Fitting a nanobody to Immunity protein 35

The starting design is a 122-residue nanobody that lays its CDR3 loop along the strands of a bacterial target, Immunity protein 35.

Target sequence: MTPQTFRKKPVEIQARQLTAENVAEVAEWCGGLNVADLEWDYSQGAYYVPDGGGYVFAPFKTPGLVIRTLEGDHFAELTSFVICGVKGEFYSCKADIFAATYERI

Starting nanobody: QVQLVESGGGLVQAGGSLRLSCAASGRISSTEYTGWFRQAPGKERDIVAAISWSGDEAYYADSVKGRFTISRDNAKNTVYLQMNSLKPEDTAVYYCNAIPDGSYYYPSDVSWGQGTQVTVSS

Co-folded model of the target and the binder:
Amino acid sequence: MTPQTFRKKPVEIQARQLTAENVAEVAEWCGGLNVADLEWDYSQGAYYVPDGGGYVFAPFKTPGLVIRTLEGDHFAELTSFVICGVKGEFYSCKADIFAATYERI
Amino acid sequence: QVQLVESGGGLVQAGGSLRLSCAASGRISSTEYTGWFRQAPGKERDIVAAISWSGDEAYYADSVKGRFTISRDNAKNTVYLQMNSLKPEDTAVYYCNAIPDGSYYYPSDVSWGQGTQVTVSS
Repeated sequence: MTPQTFRKKPVEIQARQLTAENVAEVAEWCGGLNVADLEWDYSQGAYYVPDGGGYVFAPFKTPGLVIRTLEGDHFAELTSFVICGVKGEFYSCKADIFAATYERI
Repeated sequence: QVQLVESGGGLVQAGGSLRLSCAASGRISSTEYTGWFRQAPGKERDIVAAISWSGDEAYYADSVKGRFTISRDNAKNTVYLQMNSLKPEDTAVYYCNAIPDGSYYYPSDVSWGQGTQVTVSS
């Protein structure tokens, strides 16, 4: 069976690029956790996330944001875009992917 | 399903060099880092270096910056840790492991191999 071709319907989303200056504000906007408020565990090489006893990897205390996505907590580094999708769900993507897939209107 | 096996350890005099290998037996996810960790006698295990799947991003603990280099050879499914200018305080068992890039995980999801012993004598 051969693959079929589809075209994705256009949608509009809201997004904010993470910077050192806005990370706390973006955390509040998306309901995420600023990693500056988290503990780094050297034995795991990761930030400890207190709500569930698990971890998110961020290389060597790299600054950024933990985003509470539908698929679980995920680390977004500075320069990433935090996106509010059409159903109000939050997620992120790296800046080069965002530039390739979204445009300002 | 993926097994990571450490090798290349040994006894070396201070100032010497060793290259550790971390060989994967299966496919490594493009969303994972490979990390090198070490555990010295009587101390907790600490991360030493990490490299992205692409090899474009490499990170180091301050204690090894400028002396250690992490690299990967995707044709051989192997990650290397080149250790130069070795010091007695580098003596430890060295472990490698896959680290989920940005994803949430539990410590119970991580298994550790036997590691490879590095001993640096004066």

Numbering runs sequentially along each chain rather than following an antibody scheme. The nanobody's Y104, Y105 and Y106 gather around the target's G53–V56 strand. Its Y33, I47, Y59 and I99 cover the target loop that carries F57, P59 and F60. All structures and outcomes here are computed predictions of the interface, not measurements.

Each design is built on the running best and compared with it. Residues belong to the nanobody unless marked as the target's.

1. Q: I99, in CDR3, rests against target F57. What does I99→W do? A: It gives a better predicted binder, which becomes the running best. Tryptophan keeps that contact, and framework F37 reaches target Q44, although G102 loses a backbone hydrogen bond. The broad indole probably covers the target's phenyl ring more fully.

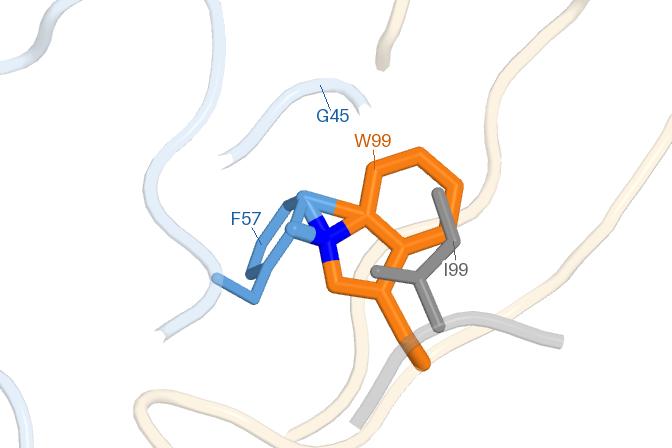
I99→W near target G45 and F57, with the old side chain gray, the new one orange and target residues blue. Each close-up shows one of several predicted models, with close polar atoms joined by dashes; the description keeps to bonds found in a majority of the models.

2. Q: G102 makes a backbone hydrogen bond with target F75, while neighboring S103 only grazes the target. How does G102→Y/S103→M fare? A: The result is a poorer predicted binder. Tyrosine adds packing against target F75 and E77 and a hydrogen bond to E77, while methionine makes little contact. Extra bulk may strain the loop, but either swap could be responsible.

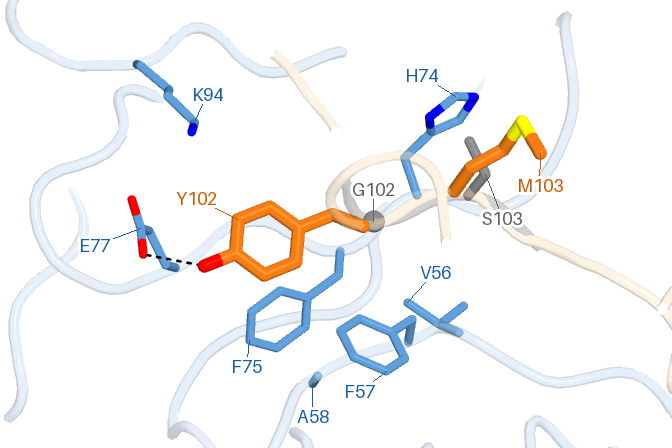
G102→Y/S103→M near target F57, F75 and E77.

3. Q: Y104 lies against target V49, G54, V56 and D73, and hydrogen-bonds to the backbones of G54 and D73. What happens with Y104→P? A: This is a far poorer predicted binder, and it cannot be placed reliably on the target. Proline lacks both the aromatic ring and a backbone NH, so it probably disrupts packing and strand pairing together.

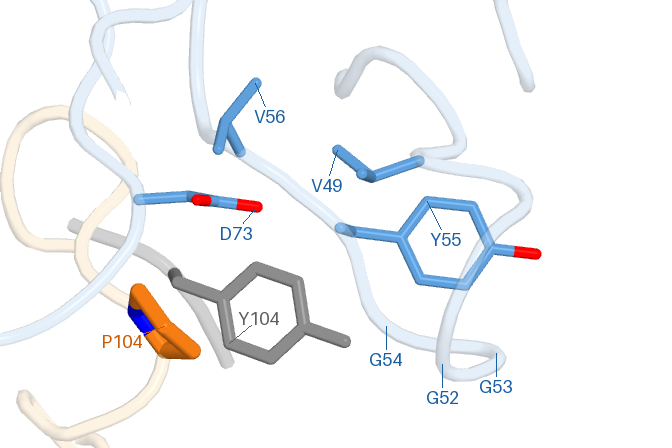
Y104→P, laid onto the earlier pose, near target V49, G54, V56 and D73.

4. Q: Y105 touches target A46, Y55 and F57, pairs backbones with Y55, and hydrogen-bonds to the backbone of Q44. What about Y105→F? A: A better predicted binder emerges and takes over as the running best. Only the Q44 bond goes, while G102 regains its backbone bond to target F57 and Y104 gains contact with target Y55. This largely hydrophobic spot may suit a ring with no hydroxyl to bury.

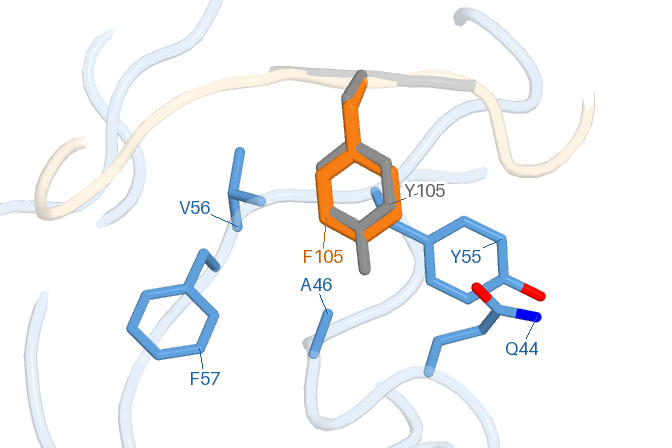
Y105→F among target Q44, A46, Y55 and F57.

5. Q: Y106 covers target G53 and G54 and hydrogen-bonds to the backbone of target G52. How does Y106→S turn out? A: It makes a much poorer predicted binder. Serine holds no lasting contact, and Y104 loses touch with target V49 and Y55. Glycines leave their backbone exposed, offering a flat surface that a ring can cover but serine is probably too short to reach.

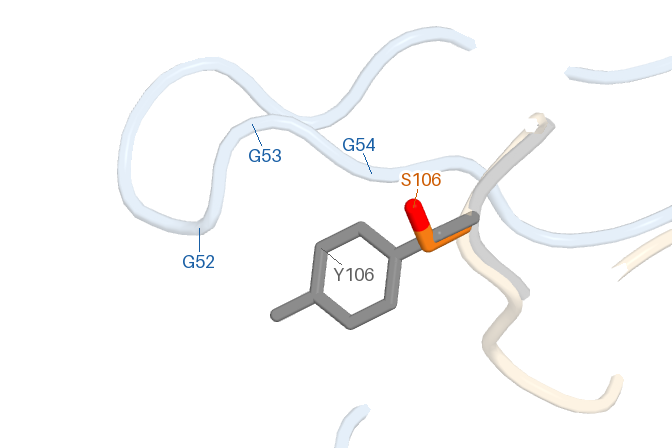
Y106→S beside target G52, G53 and G54.

6. Q: In CDR2, Y59 leans on target P59, F60 and T62. What follows from Y59→D? A: Predicted binding is about the same, so the running best stays. Aspartate keeps only the F60 contact, while A50 picks up target P59. The tyrosine's wider reach seems to add little.

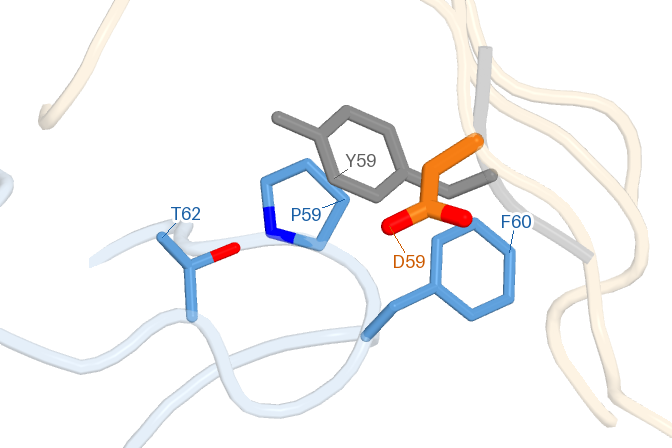
Y59→D near target P59, F60 and T62.

7. Q: G102 now hydrogen-bonds through its backbone with target F57 and F75. What does a single methyl group, G102→A, change? A: The design is a far poorer predicted binder. Alanine touches target F75 and keeps that bond, but the F57 bond disappears, as do bonds from D101 to target H74 and Y106 to target G52. The loop may need glycine's backbone freedom here, which would also fit design 2.

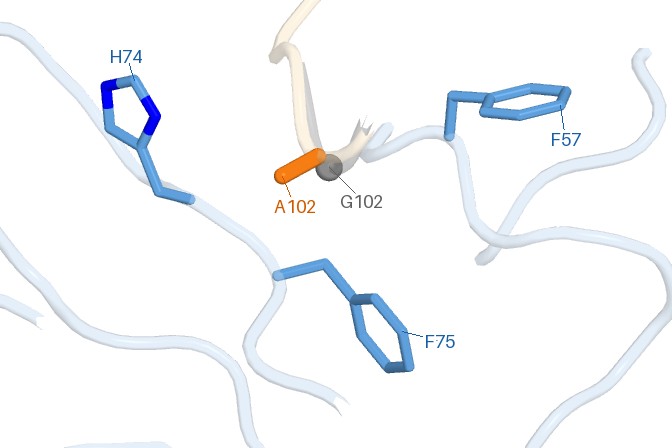
G102→A near target F57, H74 and F75.

8. Q: Y33, in CDR1, sits on target F57 and P59, and Y59 on target P59, F60 and T62. How does Y33→W/Y59→V compare? A: It is a poorer predicted binder. Tryptophan keeps the same partners, valine keeps only F60, and A50 loses its contact with target F60. Position 59 tolerated aspartate, which casts suspicion on the larger ring at 33, but neither swap is tested alone.

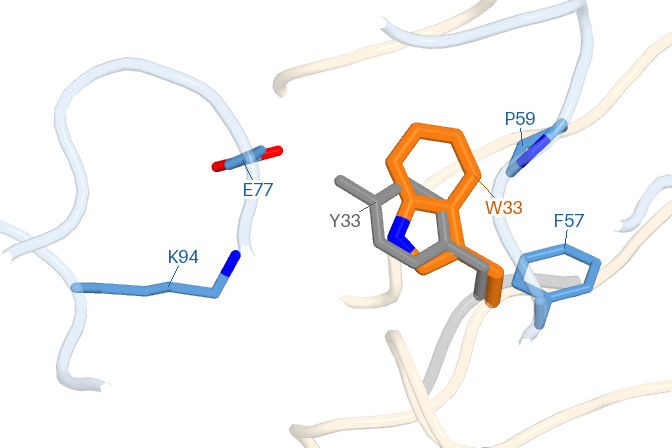
Y33→W near target F57 and P59.

9. Q: E32, in CDR1, has no regular partner, and S103 pairs its backbone with target F57. What comes of E32→Y/S103→G? A: Predicted binding hardly moves, and neither swap is kept. Tyrosine finds no partner either, and glycine preserves the backbone bond, suggesting that the serine side chain is dispensable.

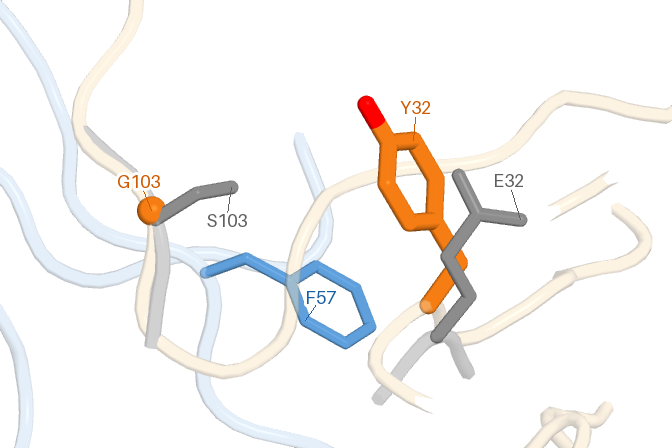
E32→Y/S103→G, with target F57.

10. Q: D101 forms a salt bridge with target K94 and a hydrogen bond with target H74, and sits near the like charge of target E77. S103 pairs with target F57. What about D101→E/S103→N? A: Together they yield a poorer predicted binder. Asparagine retains the backbone bond, but glutamate has no steady partner. Its extra carbon may misplace the charge, though the asparagine could share the blame.

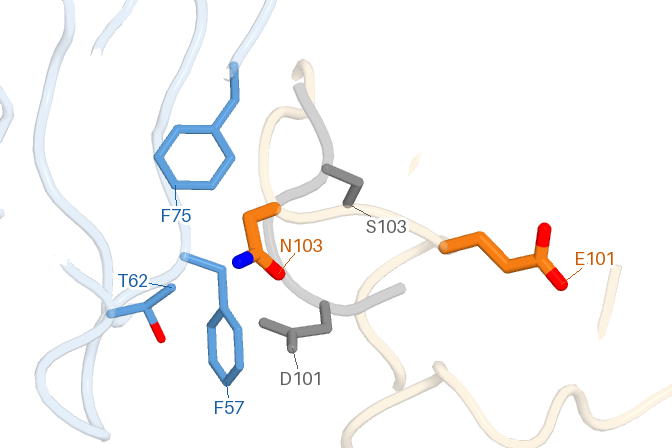
D101→E/S103→N near target F57, T62 and F75, with the old binder laid onto the new pose.

11. Q: W99 presses on target F57, the same residue that S103 bonds to. How does W99→M/S103→I do? A: This design is a poorer predicted binder. Methionine still touches target F57, and isoleucine adds packing on target V56, F57 and F75, but D101 loses its bond to target H74. Losing the indole or crowding position 103 could each outweigh the added contacts.

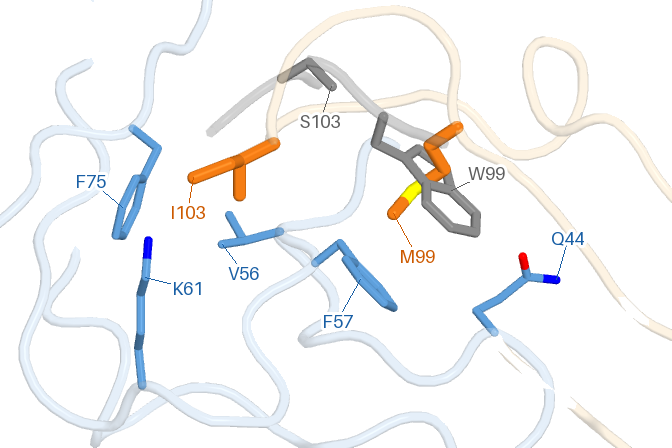
W99→M/S103→I near target V56, F57 and F75.

12. Q: A50, in CDR2, touches only target F60. What does A50→E bring? A: It is neither a better nor a poorer predicted binder, and is set aside. Glutamate reaches target P59 and hydrogen-bonds to the backbone of F60, while W99 gains a bond to target Q44. However, D101 loses its links to target H74 and K94, so gains and losses may cancel.

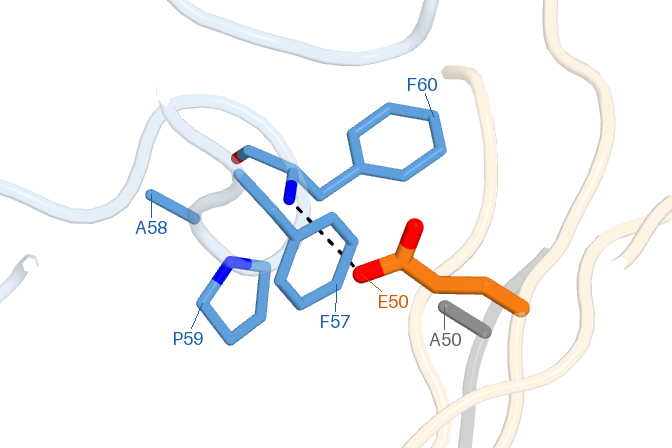
A50→E beside target F57, A58, P59 and F60.

13. Q: F105 nestles among target A46, Y55 and F57 and pairs backbones with Y55. What is the effect of F105→I? A: Out comes a much poorer predicted binder. The backbone bond and F57 contact survive, but packing on A46 and Y55 is gone. Hydrophobicity alone appears insufficient, as the shorter, branched side chain cannot span the site as a flat ring does.

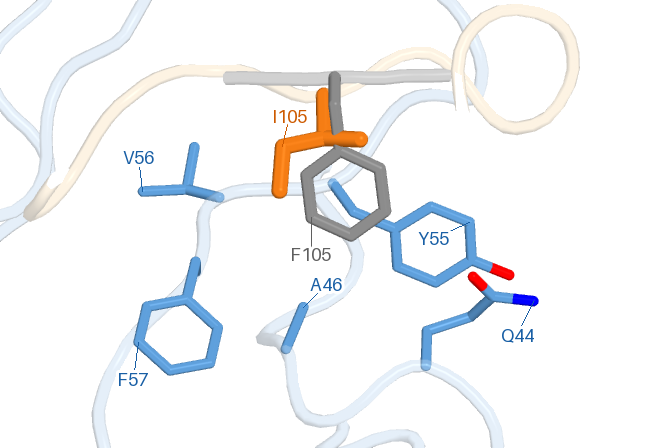
F105→I among target A46, Y55 and F57.

14. Q: A50 touches target F60, and S103 bonds to the backbone of target F57. What happens with A50→K/S103→G? A: The pair makes a better predicted binder, now the running best. Lysine runs along target G45, F57, P59 and F60 and hydrogen-bonds to the backbones of G45, A58 and P59. Glycine keeps its backbone bond, and W99 gains one to target Q44. An amine suits backbone carbonyls, so lysine is the likelier contributor, though it is never tried alone.

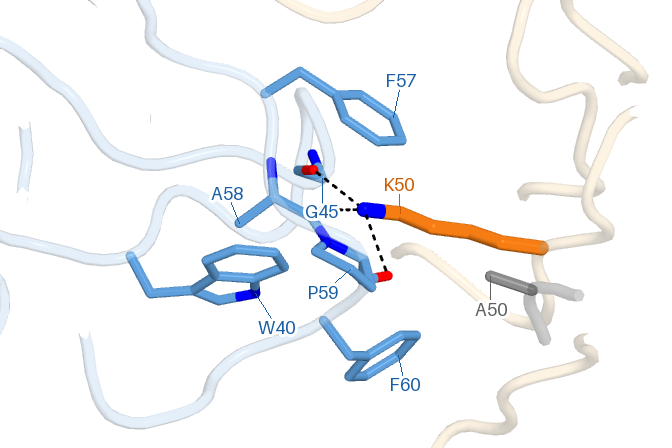
A50→K among target G45, F57, A58, P59 and F60.

15. Q: W99 now both touches target F57 and hydrogen-bonds to the backbone of target Q44. How does the reversal W99→I fare in this setting? A: It leaves a poorer predicted binder. Isoleucine makes no lasting contact, and P107 slips off target Q44. The indole's size and NH donor probably both help.

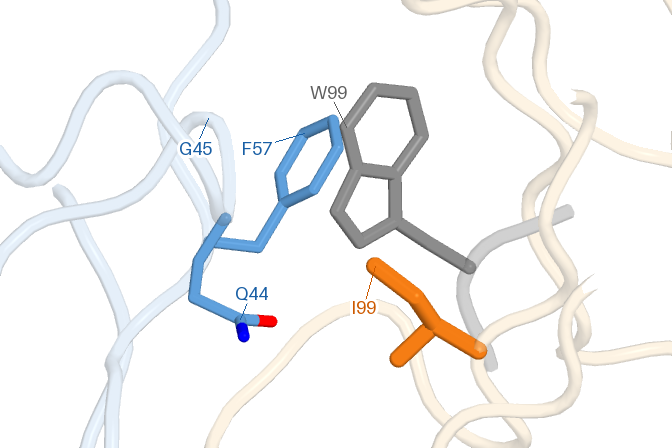
W99→I near target Q44, G45 and F57.

16. Q: I28, in CDR1, makes no consistent contact with the target. What does I28→T do? A: Predicted binding is essentially unchanged, and the swap is dropped. Threonine also stays clear, as expected for a position outside the interface.

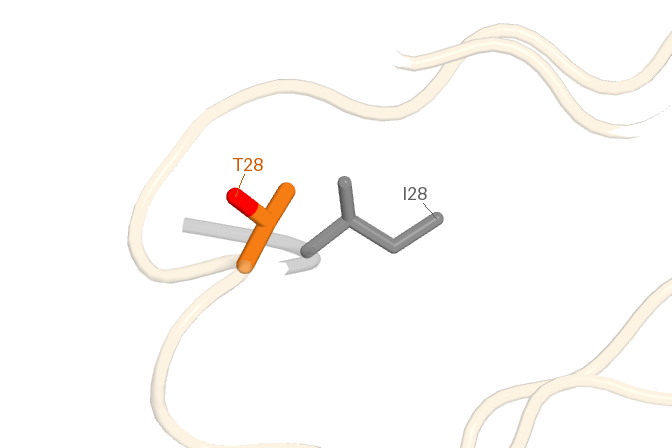
I28→T, with no target residue close enough to draw.

17. Q: S29, in CDR1, has no steady partner. Y104 touches target V49, G54, Y55, V56 and D73 and hydrogen-bonds to the backbones of G52 and G54. What about S29→D/Y104→F? A: This is a comparable predicted binder, so the running best stands. Aspartate finds no partner. Phenylalanine loses those bonds and the valine contacts, but lies on target G52, G54, Y55 and D73 and pairs backbones with D73. The ring seems to matter more than its hydroxyl.

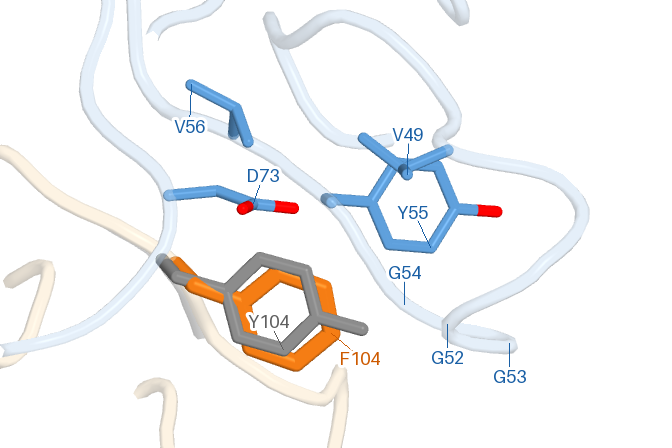
Y104→F near target G52, G54, Y55 and D73.

The overall best is design 14, which carries A50→K/I99→W/S103→G/Y105→F. It is a far better predicted binder than the start, with a confidently modelled interface.

Final nanobody: QVQLVESGGGLVQAGGSLRLSCAASGRISSTEYTGWFRQAPGKERDIVAKISWSGDEAYYADSVKGRFTISRDNAKNTVYLQMNSLKPEDTAVYYCNAWPDGGYFYPSDVSWGQGTQVTVSS

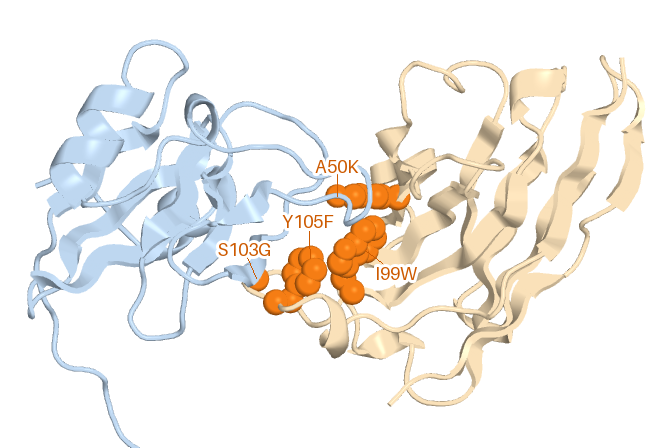
The final complex, with the target pale blue, the nanobody pale orange and the changed side chains as orange spheres.

What does this target want? The predictions favor three aromatic rings in CDR3 along the target's G52–F57 stretch: tyrosine or phenylalanine at 104, phenylalanine at 105 and tyrosine at 106. They also favor tryptophan at 99 against target F57, and glycine at 102. Lysine at 50, reaching the target's backbone carbonyls, does well alongside glycine at 103. Framework F37, R45 and I47 cover the target's Y42–G45 loop, though they are never varied, while positions 28, 29 and 32 appear to matter little.

The predictions argue most strongly against proline at 104, against trading the rings at 105 or 106 for smaller side chains, and against even a methyl group at 102. Larger residues at 33, 101 and 103 also look unpromising, although each appears only in paired swaps.